Student: Which surface of the target does this nanobody cover?

Tutor: On the bacterial sulfurtransferase complex subunit TusB, it covers a largely hydrophobic helical face, the strand near the C-terminus and neighboring loops. All structures and effects here come from a prediction model, so real binding may differ.

Student: The target sequence is: MAMLHIVNKSPFERVAFESCLNHASAGDSILMIEDAAVGAVKNTRFSESIEAALKDKSVYVLSGDLAARGLSEDRIITGVTAVDYAGFVDLTVDNDTTQSWL

The starting nanobody is: QVQLQESGGGLVQAGGSLRLSCAKSGRTFGSLWMGWFRQAPGKEREFVAAILPIGDSRNYADSVKGRFTILRDKGMNTAYLQMNSLEPEDTAVYYCAALAGYGKGGILKLFWGQGTQVTVSS

The predicted pose of the binder on its target:
Amino acid sequence: MAMLHIVNKSPFERVAFESCLNHASAGDSILMIEDAAVGAVKNTRFSESIEAALKDKSVYVLSGDLAARGLSEDRIITGVTAVDYAGFVDLTVDNDTTQSWL
Amino acid sequence: QVQLQESGGGLVQAGGSLRLSCAKSGRTFGSLWMGWFRQAPGKEREFVAAILPIGDSRNYADSVKGRFTILRDKGMNTAYLQMNSLEPEDTAVYYCAALAGYGKGGILKLFWGQGTQVTVSS
Repeated sequence: MAMLHIVNKSPFERVAFESCLNHASAGDSILMIEDAAVGAVKNTRFSESIEAALKDKSVYVLSGDLAARGLSEDRIITGVTAVDYAGFVDLTVDNDTTQSWL
Repeated sequence: QVQLQESGGGLVQAGGSLRLSCAKSGRTFGSLWMGWFRQAPGKEREFVAAILPIGDSRNYADSVKGRFTILRDKGMNTAYLQMNSLEPEDTAVYYCAALAGYGKGGILKLFWGQGTQVTVSS
């Protein structure tokens, strides 16, 4: 049984994202929306946390929220998948439960 | 017990318009999105449109861009789908969906309406 975790707060300003990563289990999916999208960027103090999660979890970022913050997809961590609204909805349909970290 | 109630479906001639409504009732702690899907006989359910309250973001399937408009009320308890320039291929059961908080602990649930038939005759 896989869970989708949705986070909307920057990991550089709030602890909710770290709490999400600590709670998530192998096989879970994590979707970054809104300000959490900055957590998907390469070469930050947070990048290693995402790279570790990618070893046993699927990690996504909403492409519209990257674009809204001026972040091109070539700036995101290898293995993180950018999704649009259709992909966001598919994730919520395809997972048994969704946990909000909003 | 969150419920989605659709209305506004029916029979319309090609080139015509319809406006679907979806009312969300019951206790929720906010919606991340409300949207519309459709399913024609023999086809898989497909995305039509969705709206998020934050940023007032709207997204549409390529097949309906420029013809359909999704709208919401301020509380995002009602979503609307204005469908213009309808074509026979728009014939389908249209489902409202919402991802919303239900219960305790930040759990979000995906809620579906029962569907409303839209039939576009040539």

Numbering is sequential along each chain. The first mutant combines G55H in CDR2, where glycine has no stable contact, with L110V in CDR3, where leucine touches target V93. What happens?

Tutor: It is a predicted gain and becomes the baseline. H55 grazes target E34, D65 and Y85, while V110 meets T92 and V93, and binder W112 reaches V93 too. Valine may fit the helix more snugly, but either substitution could be responsible.

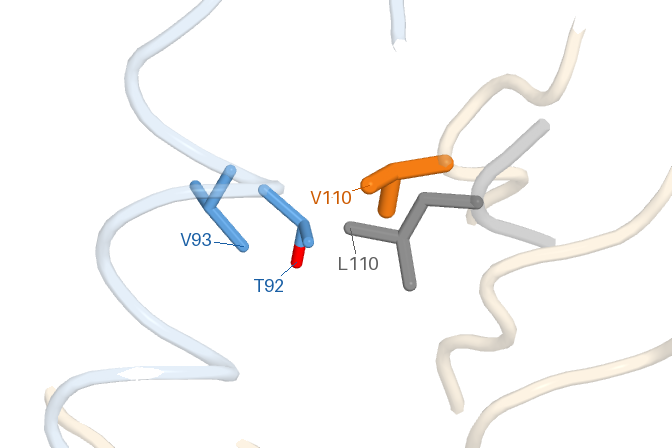
L110V beside target T92 and V93, with the old side chain gray, the new one orange and target residues blue. Throughout, dashed lines are the polar contacts of just the one model drawn; only those that persist from model to model count as bonds in the text.

Student: CDR3's L108 makes a backbone hydrogen bond with target T98 and lies against T98 and S100. What about L108R?

Tutor: Predicted affinity falls sharply, and no reliable binding arrangement emerges. A charge is probably hard to accommodate against this strand.

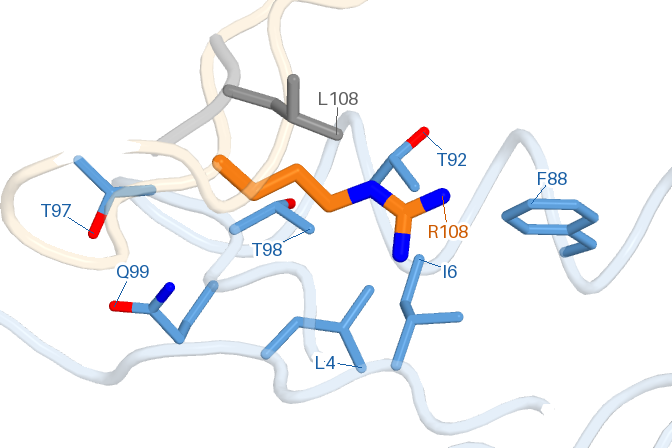
L108R laid onto the baseline pose, near target F88, T92 and T98.

Student: And S57L with L99E? In CDR2, S57 touches target Y85; in CDR3, L99 touches T92.

Tutor: That is expected to hurt. Both contacts persist and E99 hydrogen-bonds to target T98, but binder L32 loses target L102. Burying a carboxylate may cost more than that bond repays, though L57 could contribute.

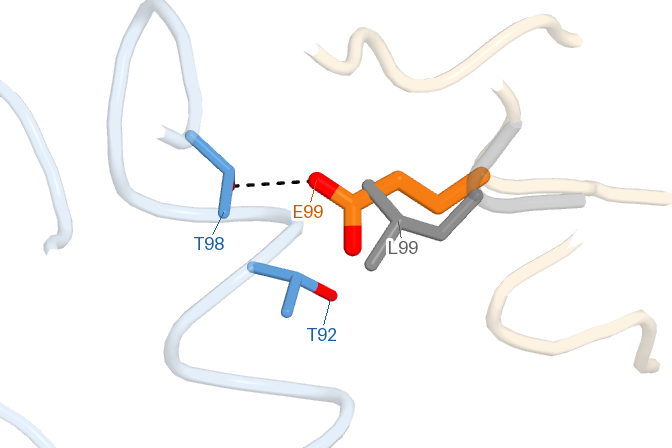
L99E with target T92 and T98.

Student: Suppose S57V, beside target Y85, comes with V110Y, beside T92 and V93?

Tutor: The predicted loss is large, with no dependable pose. Tyrosine may be too bulky against the helix, although V57 cannot be cleared.

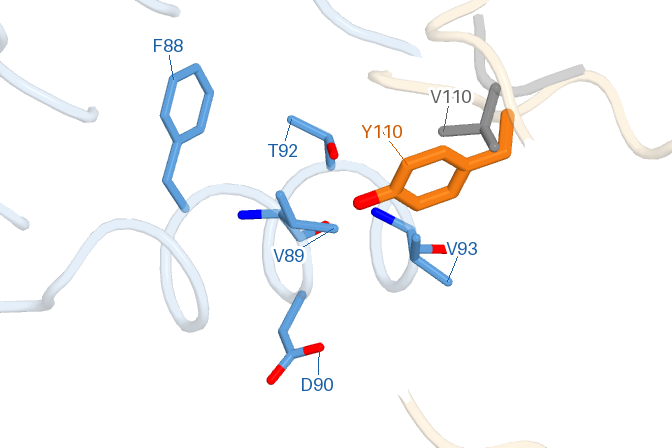
V110Y laid onto the baseline pose, near target V89, T92 and V93.

Student: CDR1's W33 touches target V89 and V93 and hydrogen-bonds to T92. CDR3's G106 pairs its backbone with target S100. What do W33Y and G106H do?

Tutor: Predicted affinity falls, and the nanobody sits differently. Y33 lies among target I33, L62 and F88 and hydrogen-bonds to E34 and Y85, while H106 only brushes S100 and L102. Both original anchors are gone, which probably matters.

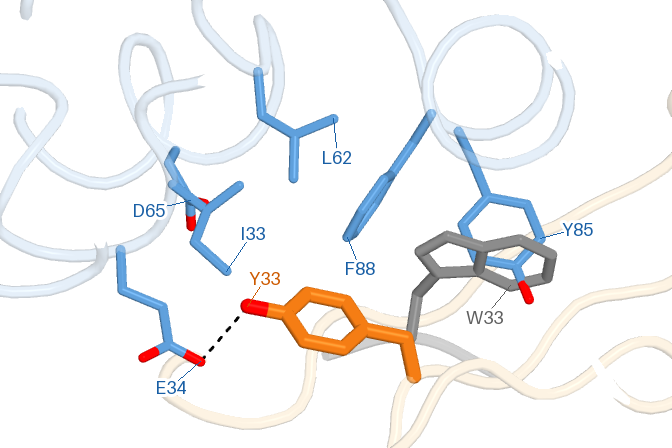
W33Y near target E34, Y85 and F88, with the old binder laid onto the new pose.

Student: What if W33Y comes with H55G instead, removing the light contact with target E34, D65 and Y85?

Tutor: The pair is a predicted loss. The pose shifts, Y33 again bonds to target E34 and Y85, and G55 has no lasting partner. The shared tyrosine is the likely cause of the shift.

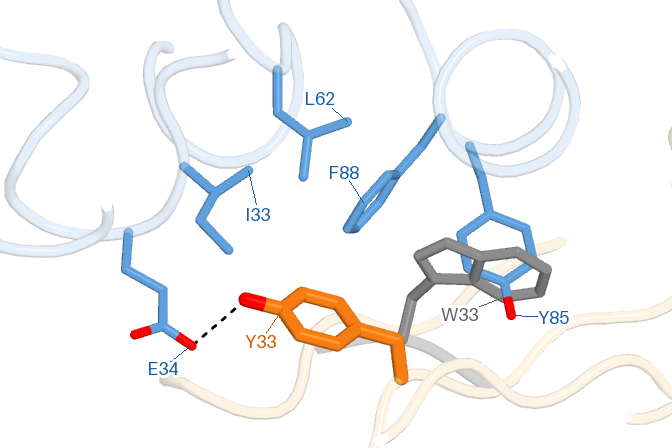
W33Y near target I33, E34 and Y85, with the old binder laid onto the new pose.

Student: How about L108F, where leucine meets target T98 and S100?

Tutor: Predicted affinity is about unchanged, so the baseline keeps leucine. F108 retains the T98 backbone bond and the S100 contact, while binder F37 gains target V93 and H55 bonds to Y85. The site seems to accept another hydrophobic shape.

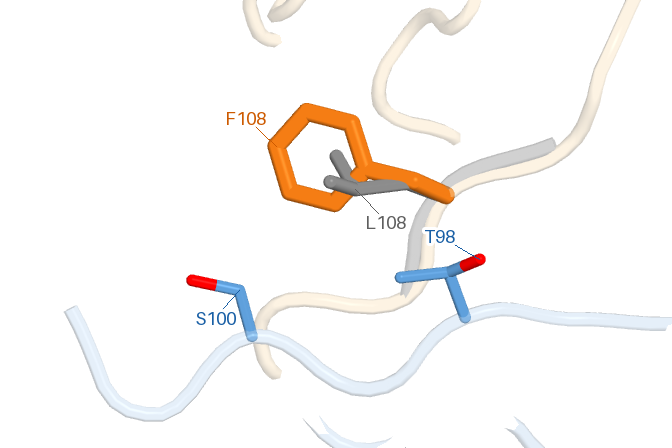
L108F with target T98 and S100.

Student: CDR2's N59 rests against target Y85. What does N59S do?

Tutor: It is expected to help, and joins the baseline. Serine still touches Y85, and framework F37 gains target V93. Perhaps a smaller side chain lets the nanobody settle closer.

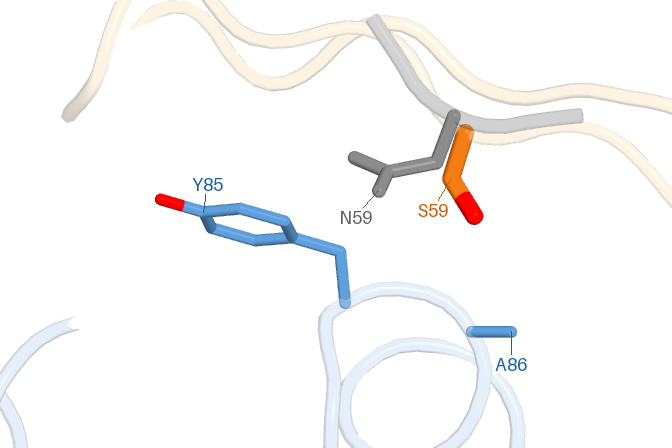
N59S with target Y85 and A86.

Student: And W33Y alone, with tryptophan now touching target F88, V89 and V93 and bonding to T92?

Tutor: Predicted affinity drops steeply. In an altered pose, Y33 bonds to target E34, D65 and the Y85 backbone, abandoning V89, T92 and V93. Tryptophan's broad ring and NH apparently hold the helix in a way tyrosine cannot.

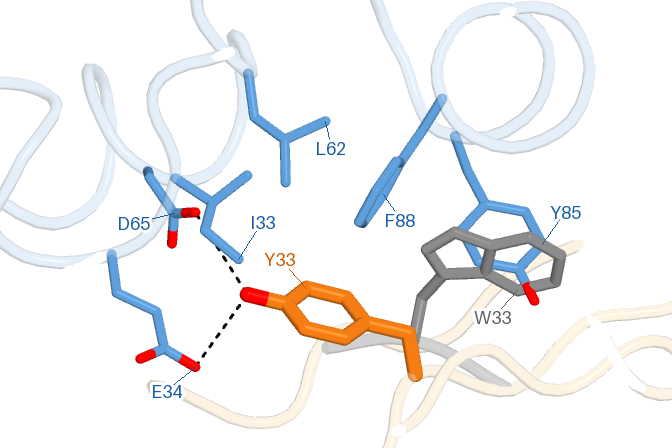
W33Y near target E34, D65 and Y85, with the old binder laid onto the new pose.

Student: What about S57D with G106R, at the contacts with target Y85 and the S100 backbone?

Tutor: Together they are expected to hurt. D57 hydrogen-bonds to Y85 and R106 adds a bond to S100, but binder G105 loses its backbone bond to target Q99. A side chain at 106 may distort the loop.

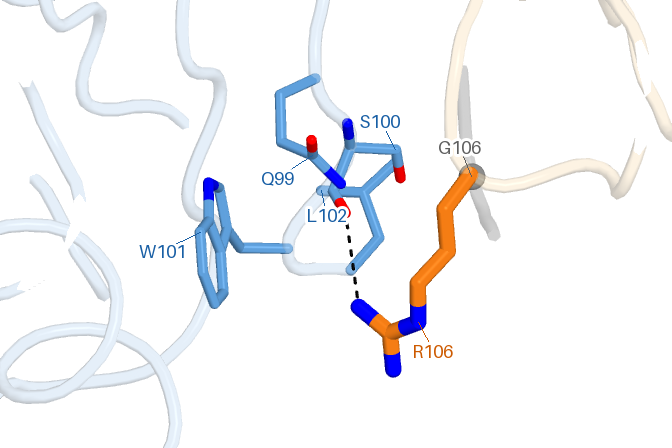
G106R with target Q99, S100 and L102.

Student: Take L99F with L108I. Those leucines touch target T92 and T98, respectively.

Tutor: The result is a predicted loss. F99 reaches target I6, T92 and T98, and I108 keeps the backbone bond while touching S100. Yet binder F47 loses target A86, and I107 loses Q99. The new shapes may nudge their neighbors away.

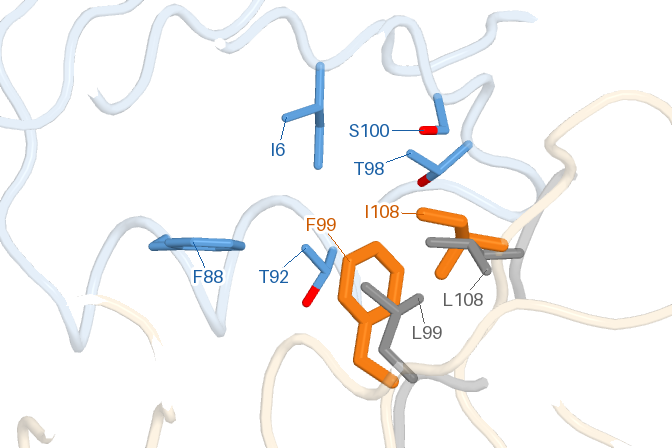
L99F and L108I with target I6, T92, T98 and S100.

Student: And S59G with I107V? S59 touches target Y85, and CDR3's I107 touches T97 and Q99.

Tutor: Predicted affinity holds roughly level, and the baseline stays. G59 only skims Y85, V107 keeps just T97, and binder V110 loses target T92. Those contacts may be minor, or the substitutions may offset each other.

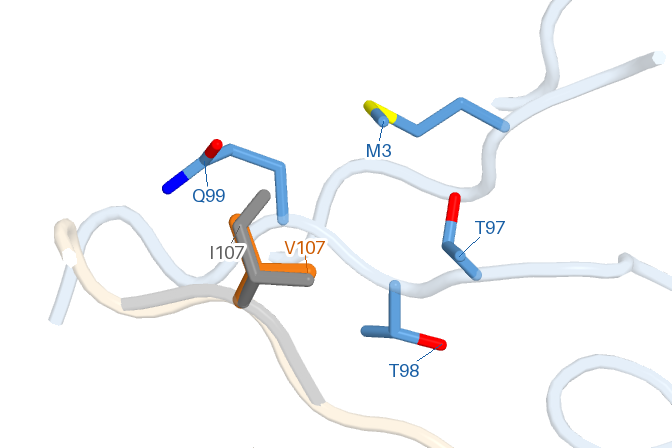
I107V with target T97, T98 and Q99.

Student: What does G106L do alone, at the backbone pairing with target S100?

Tutor: Predicted affinity falls. Leucine keeps the pairing and leans on S100, but the bond from binder G105 to target Q99 disappears, as with arginine. The loop probably needs glycine's backbone freedom.

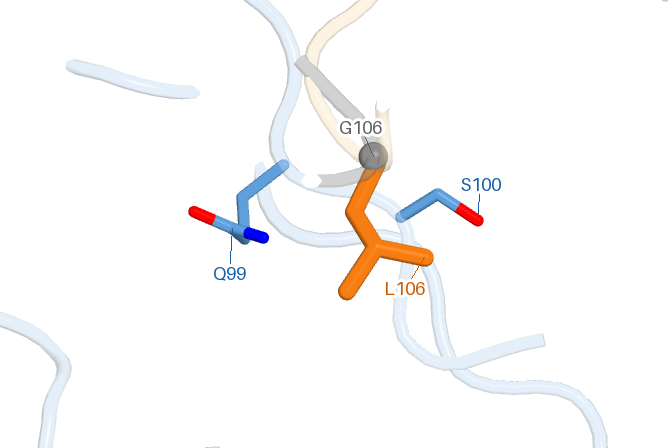
G106L with target Q99 and S100.

Student: CDR2's I54 sits against target I33 and E34. What about I54D?

Tutor: That brings a large predicted loss. D54 makes no sustained contact, and binder H55 loses the hydrogen bond it now has with target D65. Aspartate removes hydrophobic surface and is probably repelled by E34.

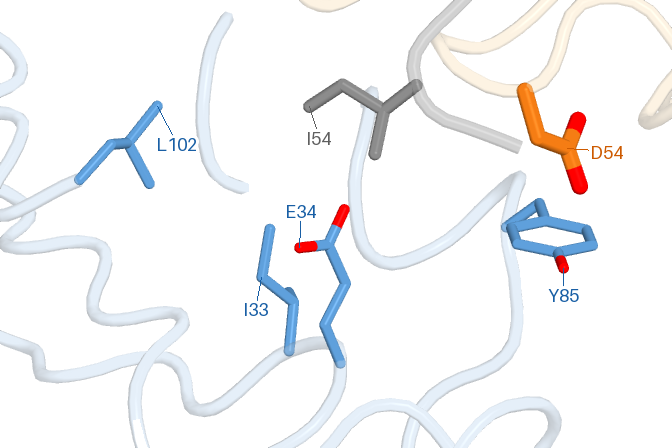
I54D with target I33 and E34.

Student: And L108R with V110A, changing the residues against target T98 and against T92 and V93?

Tutor: They are expected to hurt badly, and no convincing pose is found. L108R did that alone on an earlier baseline, so alanine's effect cannot be read here.

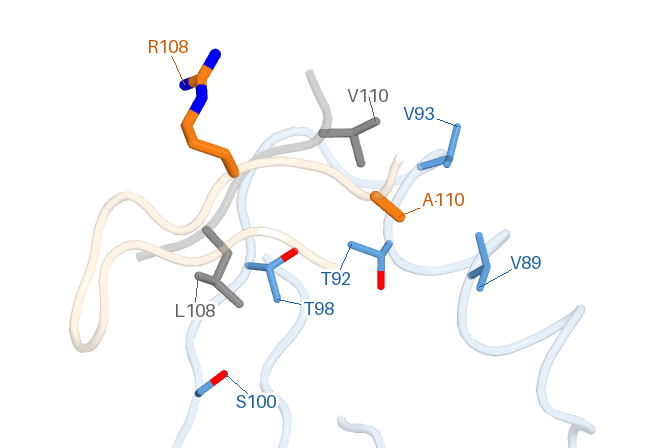
L108R and V110A with target T92, V93 and T98.

Student: CDR3's K109 touches target T97. What does K109R do?

Tutor: It makes little predicted difference, and lysine stays. Arginine also touches T97, so these long, positive side chains look interchangeable.

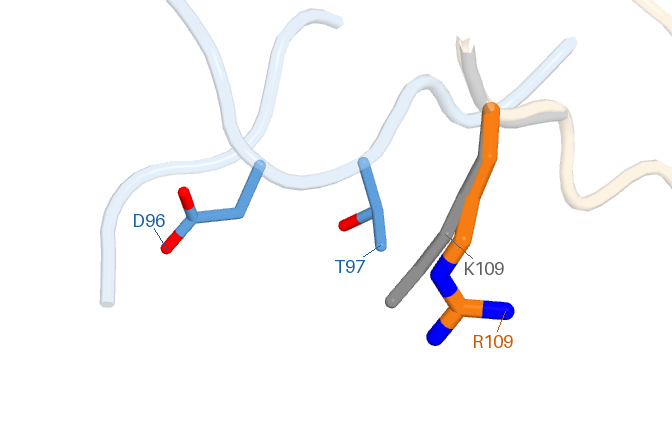
K109R with target D96 and T97.

Student: What about H55G with V110A? H55 bonds to target D65 and touches Y85, while V110 meets T92 and V93.

Tutor: Predicted affinity falls a long way. G55 loses both partners, and A110 only just reaches T92. Trimming probably loosens both sites, though their shares are unknown.

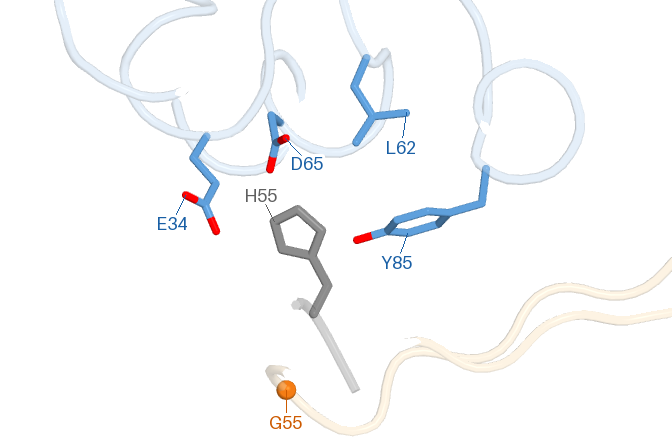
H55G with target E34, D65 and Y85.

Student: In CDR2, P53 has no regular target contact and S57 touches target Y85. How do P53L and S57A fare?

Tutor: Predicted affinity rises, making this the baseline. L53 still has no consistent contact, A57 keeps Y85, and binder I54 gains target F88. Removing proline may relax the loop, or alanine may suit the aromatic ring; neither is isolated.

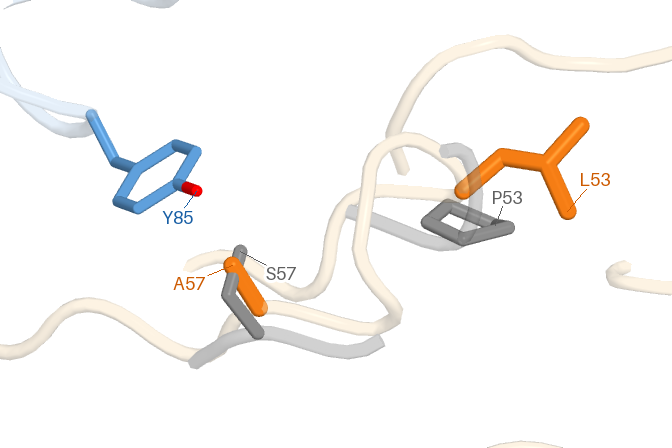
P53L and S57A with target Y85.

Student: And L52D with I54Y? CDR2's L52 touches target Y85 and F88, and I54 touches I33 and F88.

Tutor: The predicted loss is severe. D52 hardly reaches Y85 and Y54 finds no stable partner. Binder H55 loses target D65 and Y85, and A57 loses Y85. Charge, bulk or both seem to pull CDR2 off this hydrophobic patch.

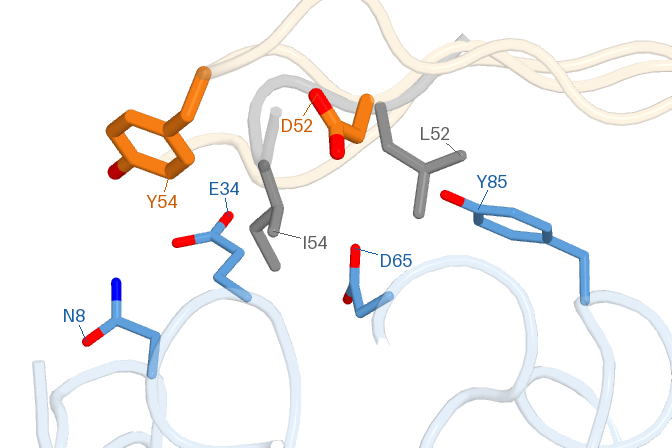
L52D and I54Y near target E34, D65 and Y85, with the old binder laid onto the new pose.

Student: Which design is best overall?

Tutor: The one carrying P53L, G55H, S57A, N59S and L110V. It has a confidently modelled interface and a large predicted gain over the start.

Its sequence is: QVQLQESGGGLVQAGGSLRLSCAKSGRTFGSLWMGWFRQAPGKEREFVAAILLIHDARSYADSVKGRFTILRDKGMNTAYLQMNSLEPEDTAVYYCAALAGYGKGGILKVFWGQGTQVTVSS

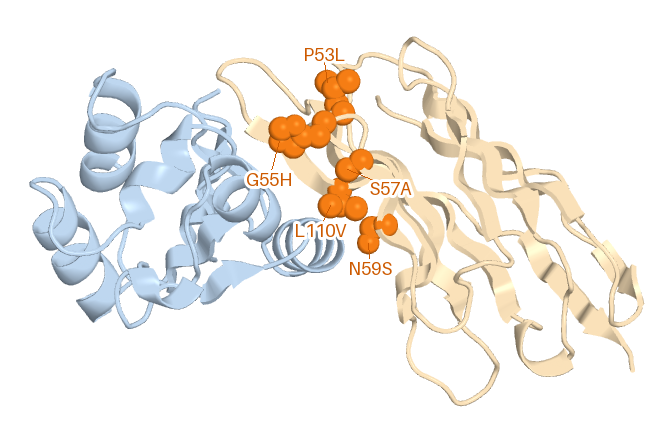
The final complex, with the target pale blue, the binder pale orange and side chains that differ from the start as orange spheres.

Student: So what does this target want from a binder?

Tutor: The predictions favor hydrophobic cover for the helix from Y85 to V93, centered on binder W33 with its bond to T92, and supported by F37, F47, L99, W112 and a compact V110. In CDR2, they favor aliphatic L52 and I54 near target F88, H55 bonding to D65, and small residues at 57 and 59 beside Y85.

Along target T98 to S100, they favor backbone pairing from CDR3, with glycine at 106 and leucine or phenylalanine at 108. They argue against tyrosine at 33, aspartate at 54, arginine at 108 and bulky side chains at 106. Less certainly, since these were changed in pairs, they disfavor acids at 52 and 99 and much larger or smaller residues at 110.